# Designing a minibinder against YgiN

The target is the quinol monooxygenase YgiN from Bacteroidota, or possibly one domain of it. Its site combines a helical surface, the loop that follows and the beginning of a strand.

Target sequence: MHIYLTAFIKAAPGKEAALKDFLLNMVSESKKEAACLRYDLQEEVGQPGSFIFHELWESEEGLTAHNSTPHIKAFAAEAPNLLGAPVQIIKGHLVTK

Starting binder, 71 residues: QKFSPFWQRRLREFLRKNPDVAERLREIKAAGLSDEDRLDAAFEIAKEAAKDSDIDELDLEFLFVVFIRSQ

Computed backbone of the complex, before any changes:
Amino acid sequence: MHIYLTAFIKAAPGKEAALKDFLLNMVSESKKEAACLRYDLQEEVGQPGSFIFHELWESEEGLTAHNSTPHIKAFAAEAPNLLGAPVQIIKGHLVTK
Amino acid sequence: QKFSPFWQRRLREFLRKNPDVAERLREIKAAGLSDEDRLDAAFEIAKEAAKDSDIDELDLEFLFVVFIRSQ
Repeated sequence: MHIYLTAFIKAAPGKEAALKDFLLNMVSESKKEAACLRYDLQEEVGQPGSFIFHELWESEEGLTAHNSTPHIKAFAAEAPNLLGAPVQIIKGHLVTK
Repeated sequence: QKFSPFWQRRLREFLRKNPDVAERLREIKAAGLSDEDRLDAAFEIAKEAAKDSDIDELDLEFLFVVFIRSQ
């Protein structure tokens, strides 16, 4: 069953550009994962440094494997230097066809 | 490495409320492991702790990075 995931990530003050660059690399690496069907990064209009991920995963197992990849571990290691707020993550299943 | 006050406050509060997890993290830090192995061990603890916590696994990983890399 496909998993839709939305994440909200906010840079610490002064870290907006560094976070953006880090997340763009993470997009590139995540798209190489076979289970990754979508990995779109947006920046909130009028809110530099406030980012939104829209992800689609083939399965819950594929998403679990993603969380153990080197690029996600690297993000976890750098996030305390880059983020100013907790990450919000919402998982959903499609209810339309 | 100096982390933001936001993450340091959340770490302090978490460790105070979770002394058994704090002890496990101190053991990992003292074990003479490489930085990569310390982080991997801490991330496994975060996965376990998230099952019993309202805090998301990723946020626990952030807190544990602060712990492992603090002097």

All structures and binding outcomes here are computed, not measured. Each variant is made from, and compared with, the best design so far, called the template. Substitutions are always in the binder, and the residues they contact belong to the target.

## The first and fourth helices

What happens on changing tryptophan 7 to alanine? This first-helix residue packs against target Pro80 and Ala85 and hydrogen-bonds to the Leu83 backbone.

Result: Predicted affinity falls, and the variant cannot be placed reliably on the target. A methyl group probably cannot replace the indole's broad surface, and it donates no hydrogen bond.

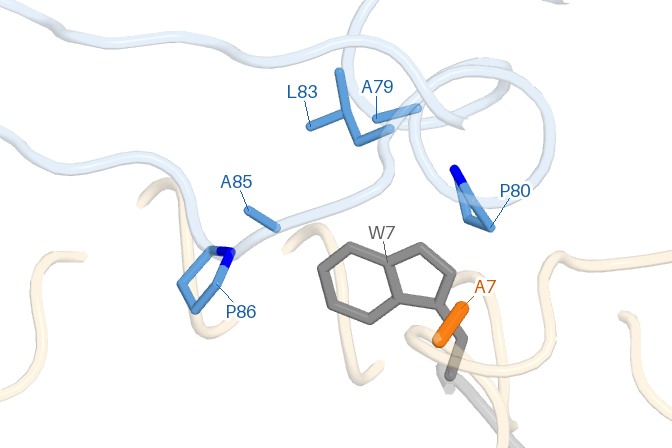
Tryptophan 7 to alanine near target Pro80, Leu83 and Ala85, with the old side chain gray, the new one orange and target residues blue. Only one of the repeated predictions is pictured each time, with dashes for its possible hydrogen bonds; the discussion ignores those that don't recur across predictions.

How does valine 65 to tyrosine fare? The valine, in the fourth helix, rests against target Ala77 and Pro80.

Result: Predicted binding is greatly reduced, and no dependable pose emerges. The space against the target helix may be too tight for an aromatic ring.

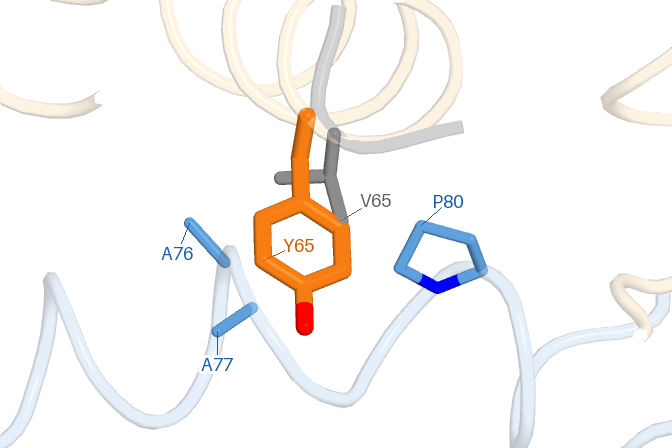
Valine 65 to tyrosine beside target Ala76, Ala77 and Pro80.

What about tryptophan 7 to methionine, which puts a flexible chain where the ring meets target Pro80, Leu83 and Ala85?

Result: The variant underperforms in silico. Met7 only grazes Pro80. Binder Arg10 and Asp56 pick up target Pro86 and Ile89, but binder Leu58 and Asp59 lose their contacts around Pro86 and Val87. Hydrophobicity alone seems insufficient at position 7.

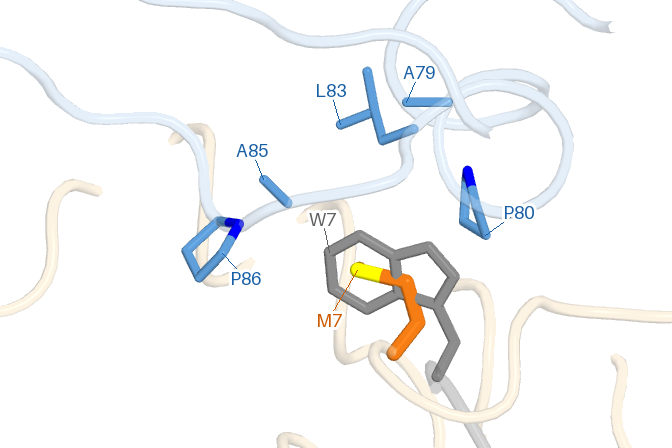
Tryptophan 7 to methionine near target Pro80, Leu83 and Ala85.

## The N-terminal loop

What follows from lysine 2 to asparagine together with serine 4 to threonine? The old residues merely brush target Asn81 and Pro80, respectively.

Result: Predicted affinity rises, and this variant becomes the template. Asn2 remains marginal. Thr4 packs on target Ala12 and Asn81, forms a backbone-to-backbone hydrogen bond with Pro80 and hydrogen-bonds to the Leu83 backbone. Binder Trp7 also gains target Pro86. Threonine's extra methyl may help seat the loop, though neither substitution is tested alone.

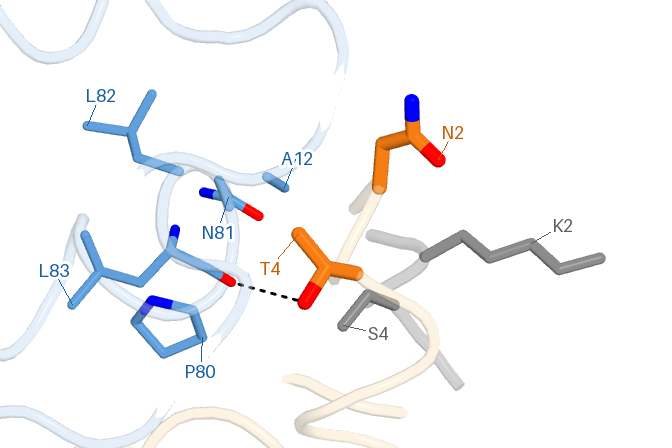
Serine 4 to threonine and lysine 2 to asparagine, with target Ala12, Pro80, Asn81 and Leu83.

## Facing the target helix and loop

What is the effect of glutamate 61 to arginine? This fourth-helix glutamate makes only glancing contact with target Ala76.

Result: The substitution is predicted to stabilize the complex, and Arg61 joins the template. It packs on Ala76 and hydrogen-bonds to the backbone of target Asn67. Its longer chain probably helps it reach, and unlike a carboxylate it can donate to a backbone carbonyl.

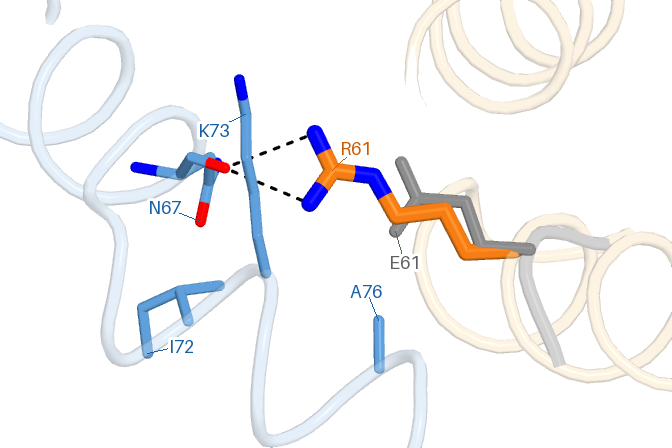
Glutamate 61 to arginine among target Asn67, Ile72, Lys73 and Ala76.

How does tryptophan 7 to tyrosine compare? The tryptophan now covers target Pro80, Leu83, Ala85 and Pro86 and keeps its bond to the Leu83 backbone.

Result: Predicted affinity falls sharply, and the pose shifts. Tyr7 packs on Pro86 and bonds to the Val87 backbone instead. Binder Phe3 leaves target Asn81 for Ala79, Leu83 and Ala85, while binder Thr4 loses its backbone bond to Pro80. Tyrosine's different shape and donor position may not suit the original arrangement.

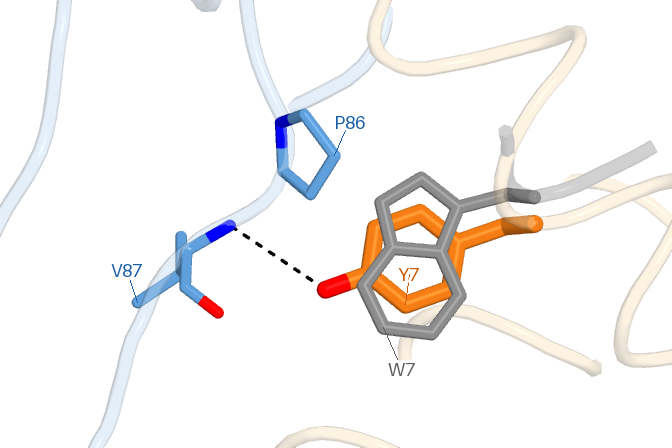
Tryptophan 7 to tyrosine near target Pro86 and Val87, with the old binder laid onto the new pose.

What does arginine 69 to glutamine do? Near the end of the fourth helix, the arginine scarcely meets target Ala77.

Result: This change is expected to hurt badly. Gln69 packs on Pro80, but the pose shifts, with the same gains and losses at binder Phe3 and Thr4 as in the Tyr7 variant. The arginine's sparse contacts do not explain its importance.

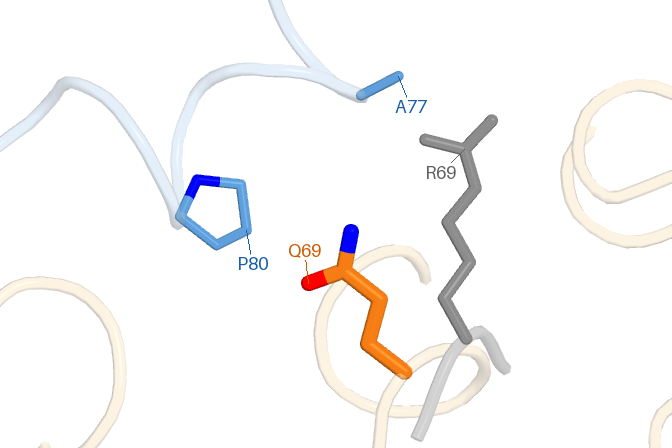
Arginine 69 to glutamine beside target Ala77 and Pro80.

What happens with phenylalanine 3 to serine plus tryptophan 7 to isoleucine? Phe3 packs on target Pro80 and Asn81 and bonds to Asn81 through its own backbone. Trp7 spans Pro80, Leu83, Ala85 and Pro86.

Result: The variant underperforms by a wide margin in silico. Ser3 keeps the backbone bond, but both new side chains pack only on Pro80, and the Trp7 hydrogen bond is gone. Binder Leu58 loses target Val87, while binder Arg69 gains a bond to the Ala77 backbone. Lost aromatic surface is a likely cause, though the two effects cannot be separated.

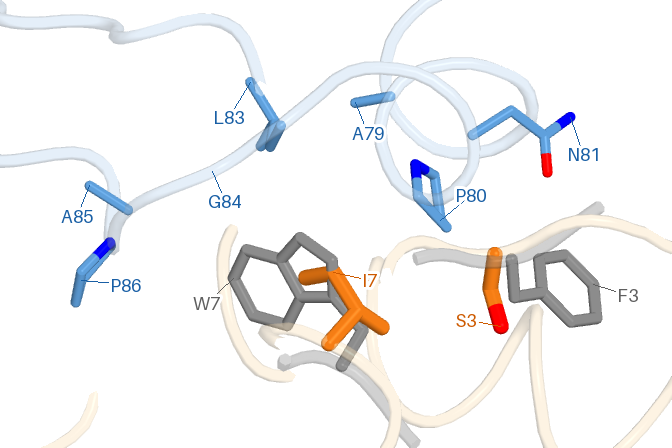
Tryptophan 7 to isoleucine and phenylalanine 3 to serine, with target Pro80, Asn81, Leu83, Ala85 and Pro86.

How do aspartate 59 to tryptophan and valine 65 to leucine fare together? In the fourth helix, Asp59 packs on target Pro86 and hydrogen-bonds to the Val87 backbone, while Val65 meets Ala77 and Pro80.

Result: The pair is predicted to destabilize the complex severely, leaving no trustworthy pose. Both add bulk at close contacts, so either could be crowding the target.

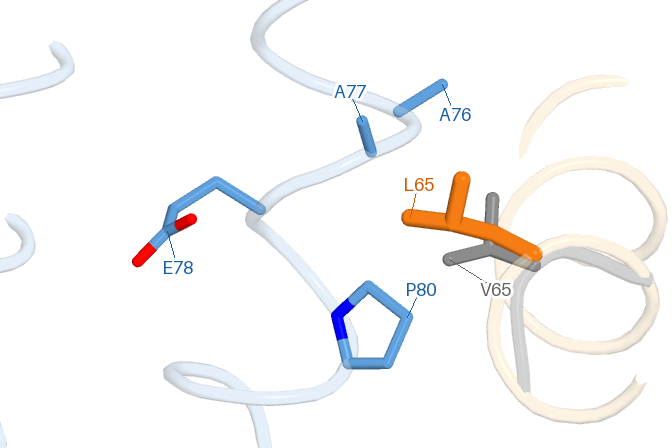
Valine 65 to leucine near target Ala76, Ala77 and Pro80, with the variant laid onto the earlier design's pose.

What about phenylalanine 6 to lysine with arginine 69 to alanine? Phe6, in the first helix, lies across target Gly84, Ala85 and Pro86. Arg69 just skims Ala77.

Result: Predicted binding is much reduced, and the binder's placement becomes uncertain. A charged lysine probably suits this nonpolar loop poorly. However, replacing Arg69 is already costly by itself in the glutamine variant, so the loss cannot be assigned to position 6.

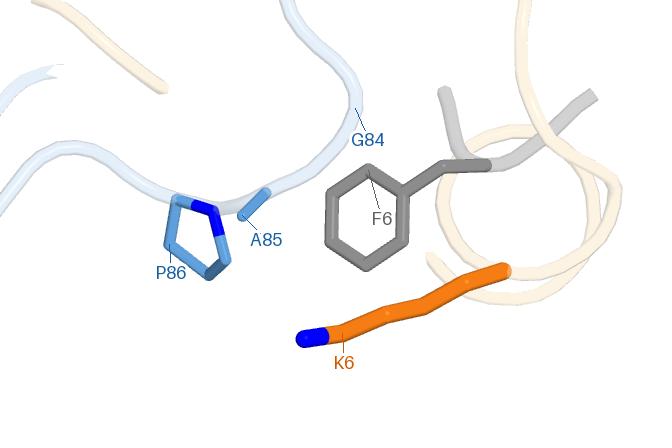
Phenylalanine 6 to lysine by target Gly84, Ala85 and Pro86, with the variant laid onto the earlier design's pose.

What comes of aspartate 59 to asparagine, at the contact with target Pro86 and the Val87 backbone?

Result: Predicted binding is improved, and Asn59 is carried into the template. It keeps both contacts, although binder Thr4 stops packing on target Asn81 and binder Arg10 on Pro86. The contacts alone do not explain the gain. A neutral amide may be easier to bury than a carboxylate, and it can donate as well as accept hydrogen bonds.

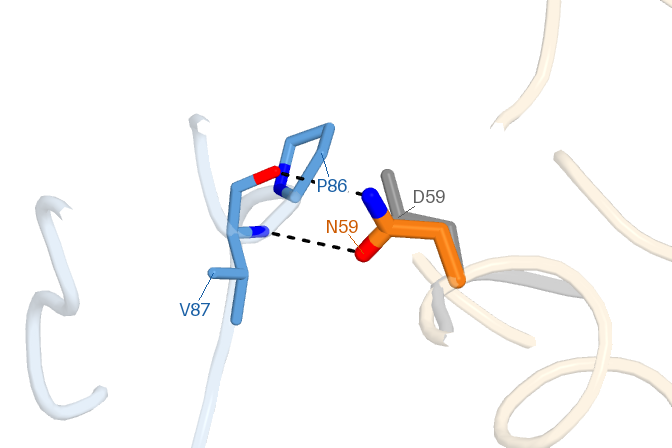
Aspartate 59 to asparagine beside target Pro86 and Val87.

## The middle helices and the interface rim

What is the effect of glutamate 23 to alanine? This second-helix residue has no persistent target contact.

Result: Predicted binding is essentially unchanged, so the template keeps Glu23. The alanine makes no steady contact either, which probably explains the indifference.

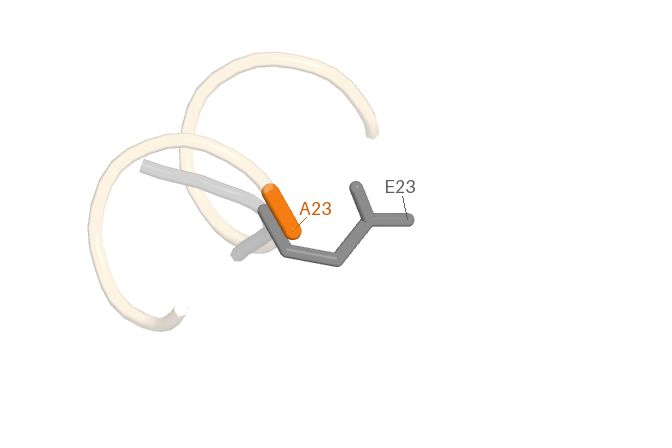
Glutamate 23 to alanine, with no target residue close enough to draw.

What follows from aspartate 40 to leucine and phenylalanine 43 to leucine? In the third helix, Asp40 forms a salt bridge with target Lys73, and Phe43 packs on Lys73 and Ala76.

Result: Predicted affinity falls steeply. Both leucines pack on Lys73, but the salt bridge and the contact from position 43 to Ala76 disappear. Binder Leu39 and Leu58 gain target Ala77 and Phe75, respectively. Extra nonpolar contact apparently cannot compensate for losing the charge pair, the ring or both.

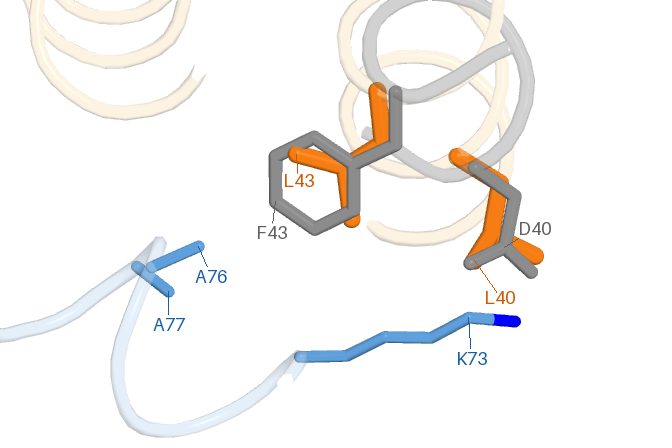
Phenylalanine 43 to leucine and aspartate 40 to leucine, with target Lys73, Ala76 and Ala77.

How does tryptophan 7 to alanine fare alongside glutamate 36 to alanine? Trp7 covers target Pro80, Leu83, Ala85 and Pro86, whereas third-helix Glu36 has no lasting contact.

Result: The combination is expected to hurt greatly. Neither alanine holds a contact, binder Leu58 loses target Val87, and binder Phe62 loses Pro80. Removing the tryptophan probably contributes, since that alone lowers predicted affinity in the starting design. The share due to Ala36 is unknown.

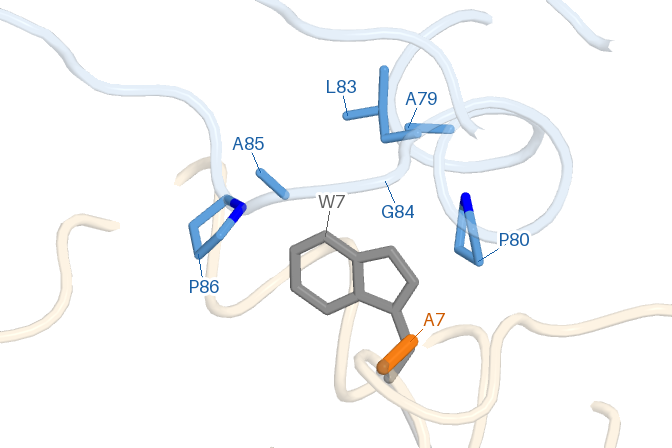
Tryptophan 7 to alanine near target Pro80, Leu83, Ala85 and Pro86.

What happens with phenylalanine 3 to glutamate and phenylalanine 43 to glutamate? The first ring packs on target Pro80 and Asn81, the second on Lys73 and Ala76.

Result: In silico, the variant underperforms heavily. Glu43 forms a salt bridge with Lys73 and a hydrogen bond to Ser68, and binder Arg69 bonds to the Ala77 backbone. Glu3, however, makes no steady contact, binder Thr4 loses both hydrogen bonds, and binder Trp7 loses Pro86. The new polar contacts seem not to offset the lost packing and loosened loop, though neither substitution is isolated.

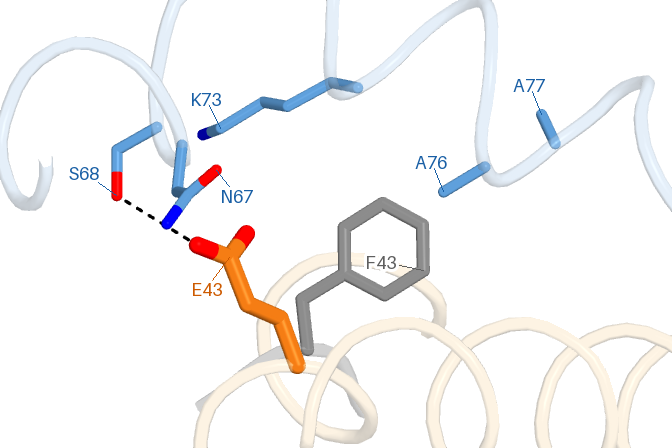
Phenylalanine 43 to glutamate near target Ser68, Lys73 and Ala76.

What about asparagine 2 to tyrosine with arginine 69 to methionine? The old residues make only faint contact with target Asn81 and Ala77, respectively.

Result: Predicted affinity falls. Tyr2 and binder Thr4 both pack on Asn81, while Met69 has no stable contact. The decline fits the other replacements of Arg69, but the tyrosine's own effect is unresolved.

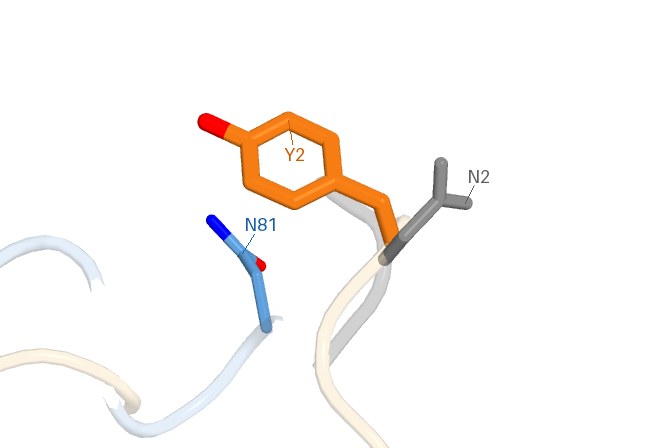
Asparagine 2 to tyrosine beside target Asn81.

What does arginine 26 to glutamine do? This second-helix arginine makes no sustained contact with the target.

Result: Predicted affinity stays about level, and the template retains Arg26. The glutamine likewise has no steady partner, so this position probably contributes little to the interface.

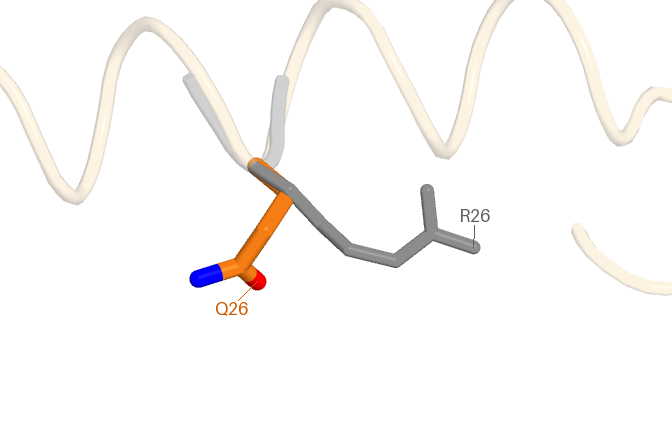
Arginine 26 to glutamine, with no target residue close enough to draw.

## What the target asks of a binder

The best design carries lysine 2 to asparagine, serine 4 to threonine, aspartate 59 to asparagine and glutamate 61 to arginine. Its predicted binding is greatly improved over the start, and its interface is modelled with confidence.

Final sequence: QNFTPFWQRRLREFLRKNPDVAERLREIKAAGLSDEDRLDAAFEIAKEAAKDSDIDELNLRFLFVVFIRSQ

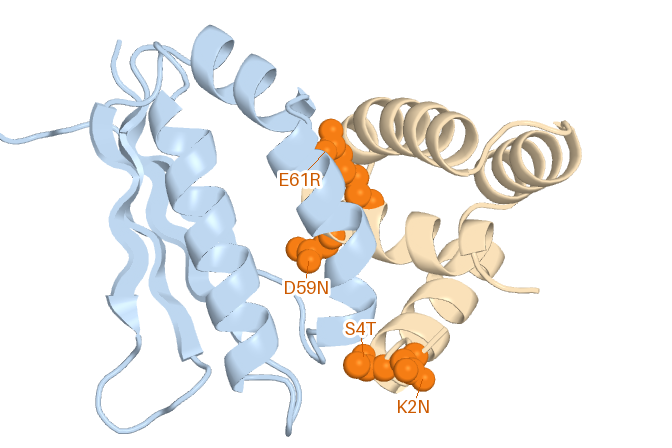
The whole final complex, with the target pale blue, the binder pale orange and side chains that differ from the start as orange spheres.

The predictions favor aromatic cover over the target's largely nonpolar stretch from Phe75 to Val87, combined with hydrogen bonds to its backbone. Binder Trp7 supplies both, and no replacement tried matches it. Binder Phe3 and Phe6 flank it, with support only from paired substitutions. Binder Phe62 packs broadly across this stretch, while Leu58 covers target Val87 and Ile89 and Val66 meets Pro80, though none of these three is varied.

Among the binder's polar positions, the predictions favor a neutral amide at 59 against the target's Val87 backbone and a long donor, arginine, at 61 reaching the Asn67 backbone. They also favor Thr4, introduced with Asn2, against target Pro80 and Leu83. Beside target Lys73, the preferred binder pairing remains acidic Asp40 with aromatic Phe43.

The predictions argue against enlarging binder Val65, trading the interface rings for small or charged side chains, and replacing Arg69 despite its slight contact. Binder positions 23 and 26 tolerate the substitutions tried but offer no predicted gain.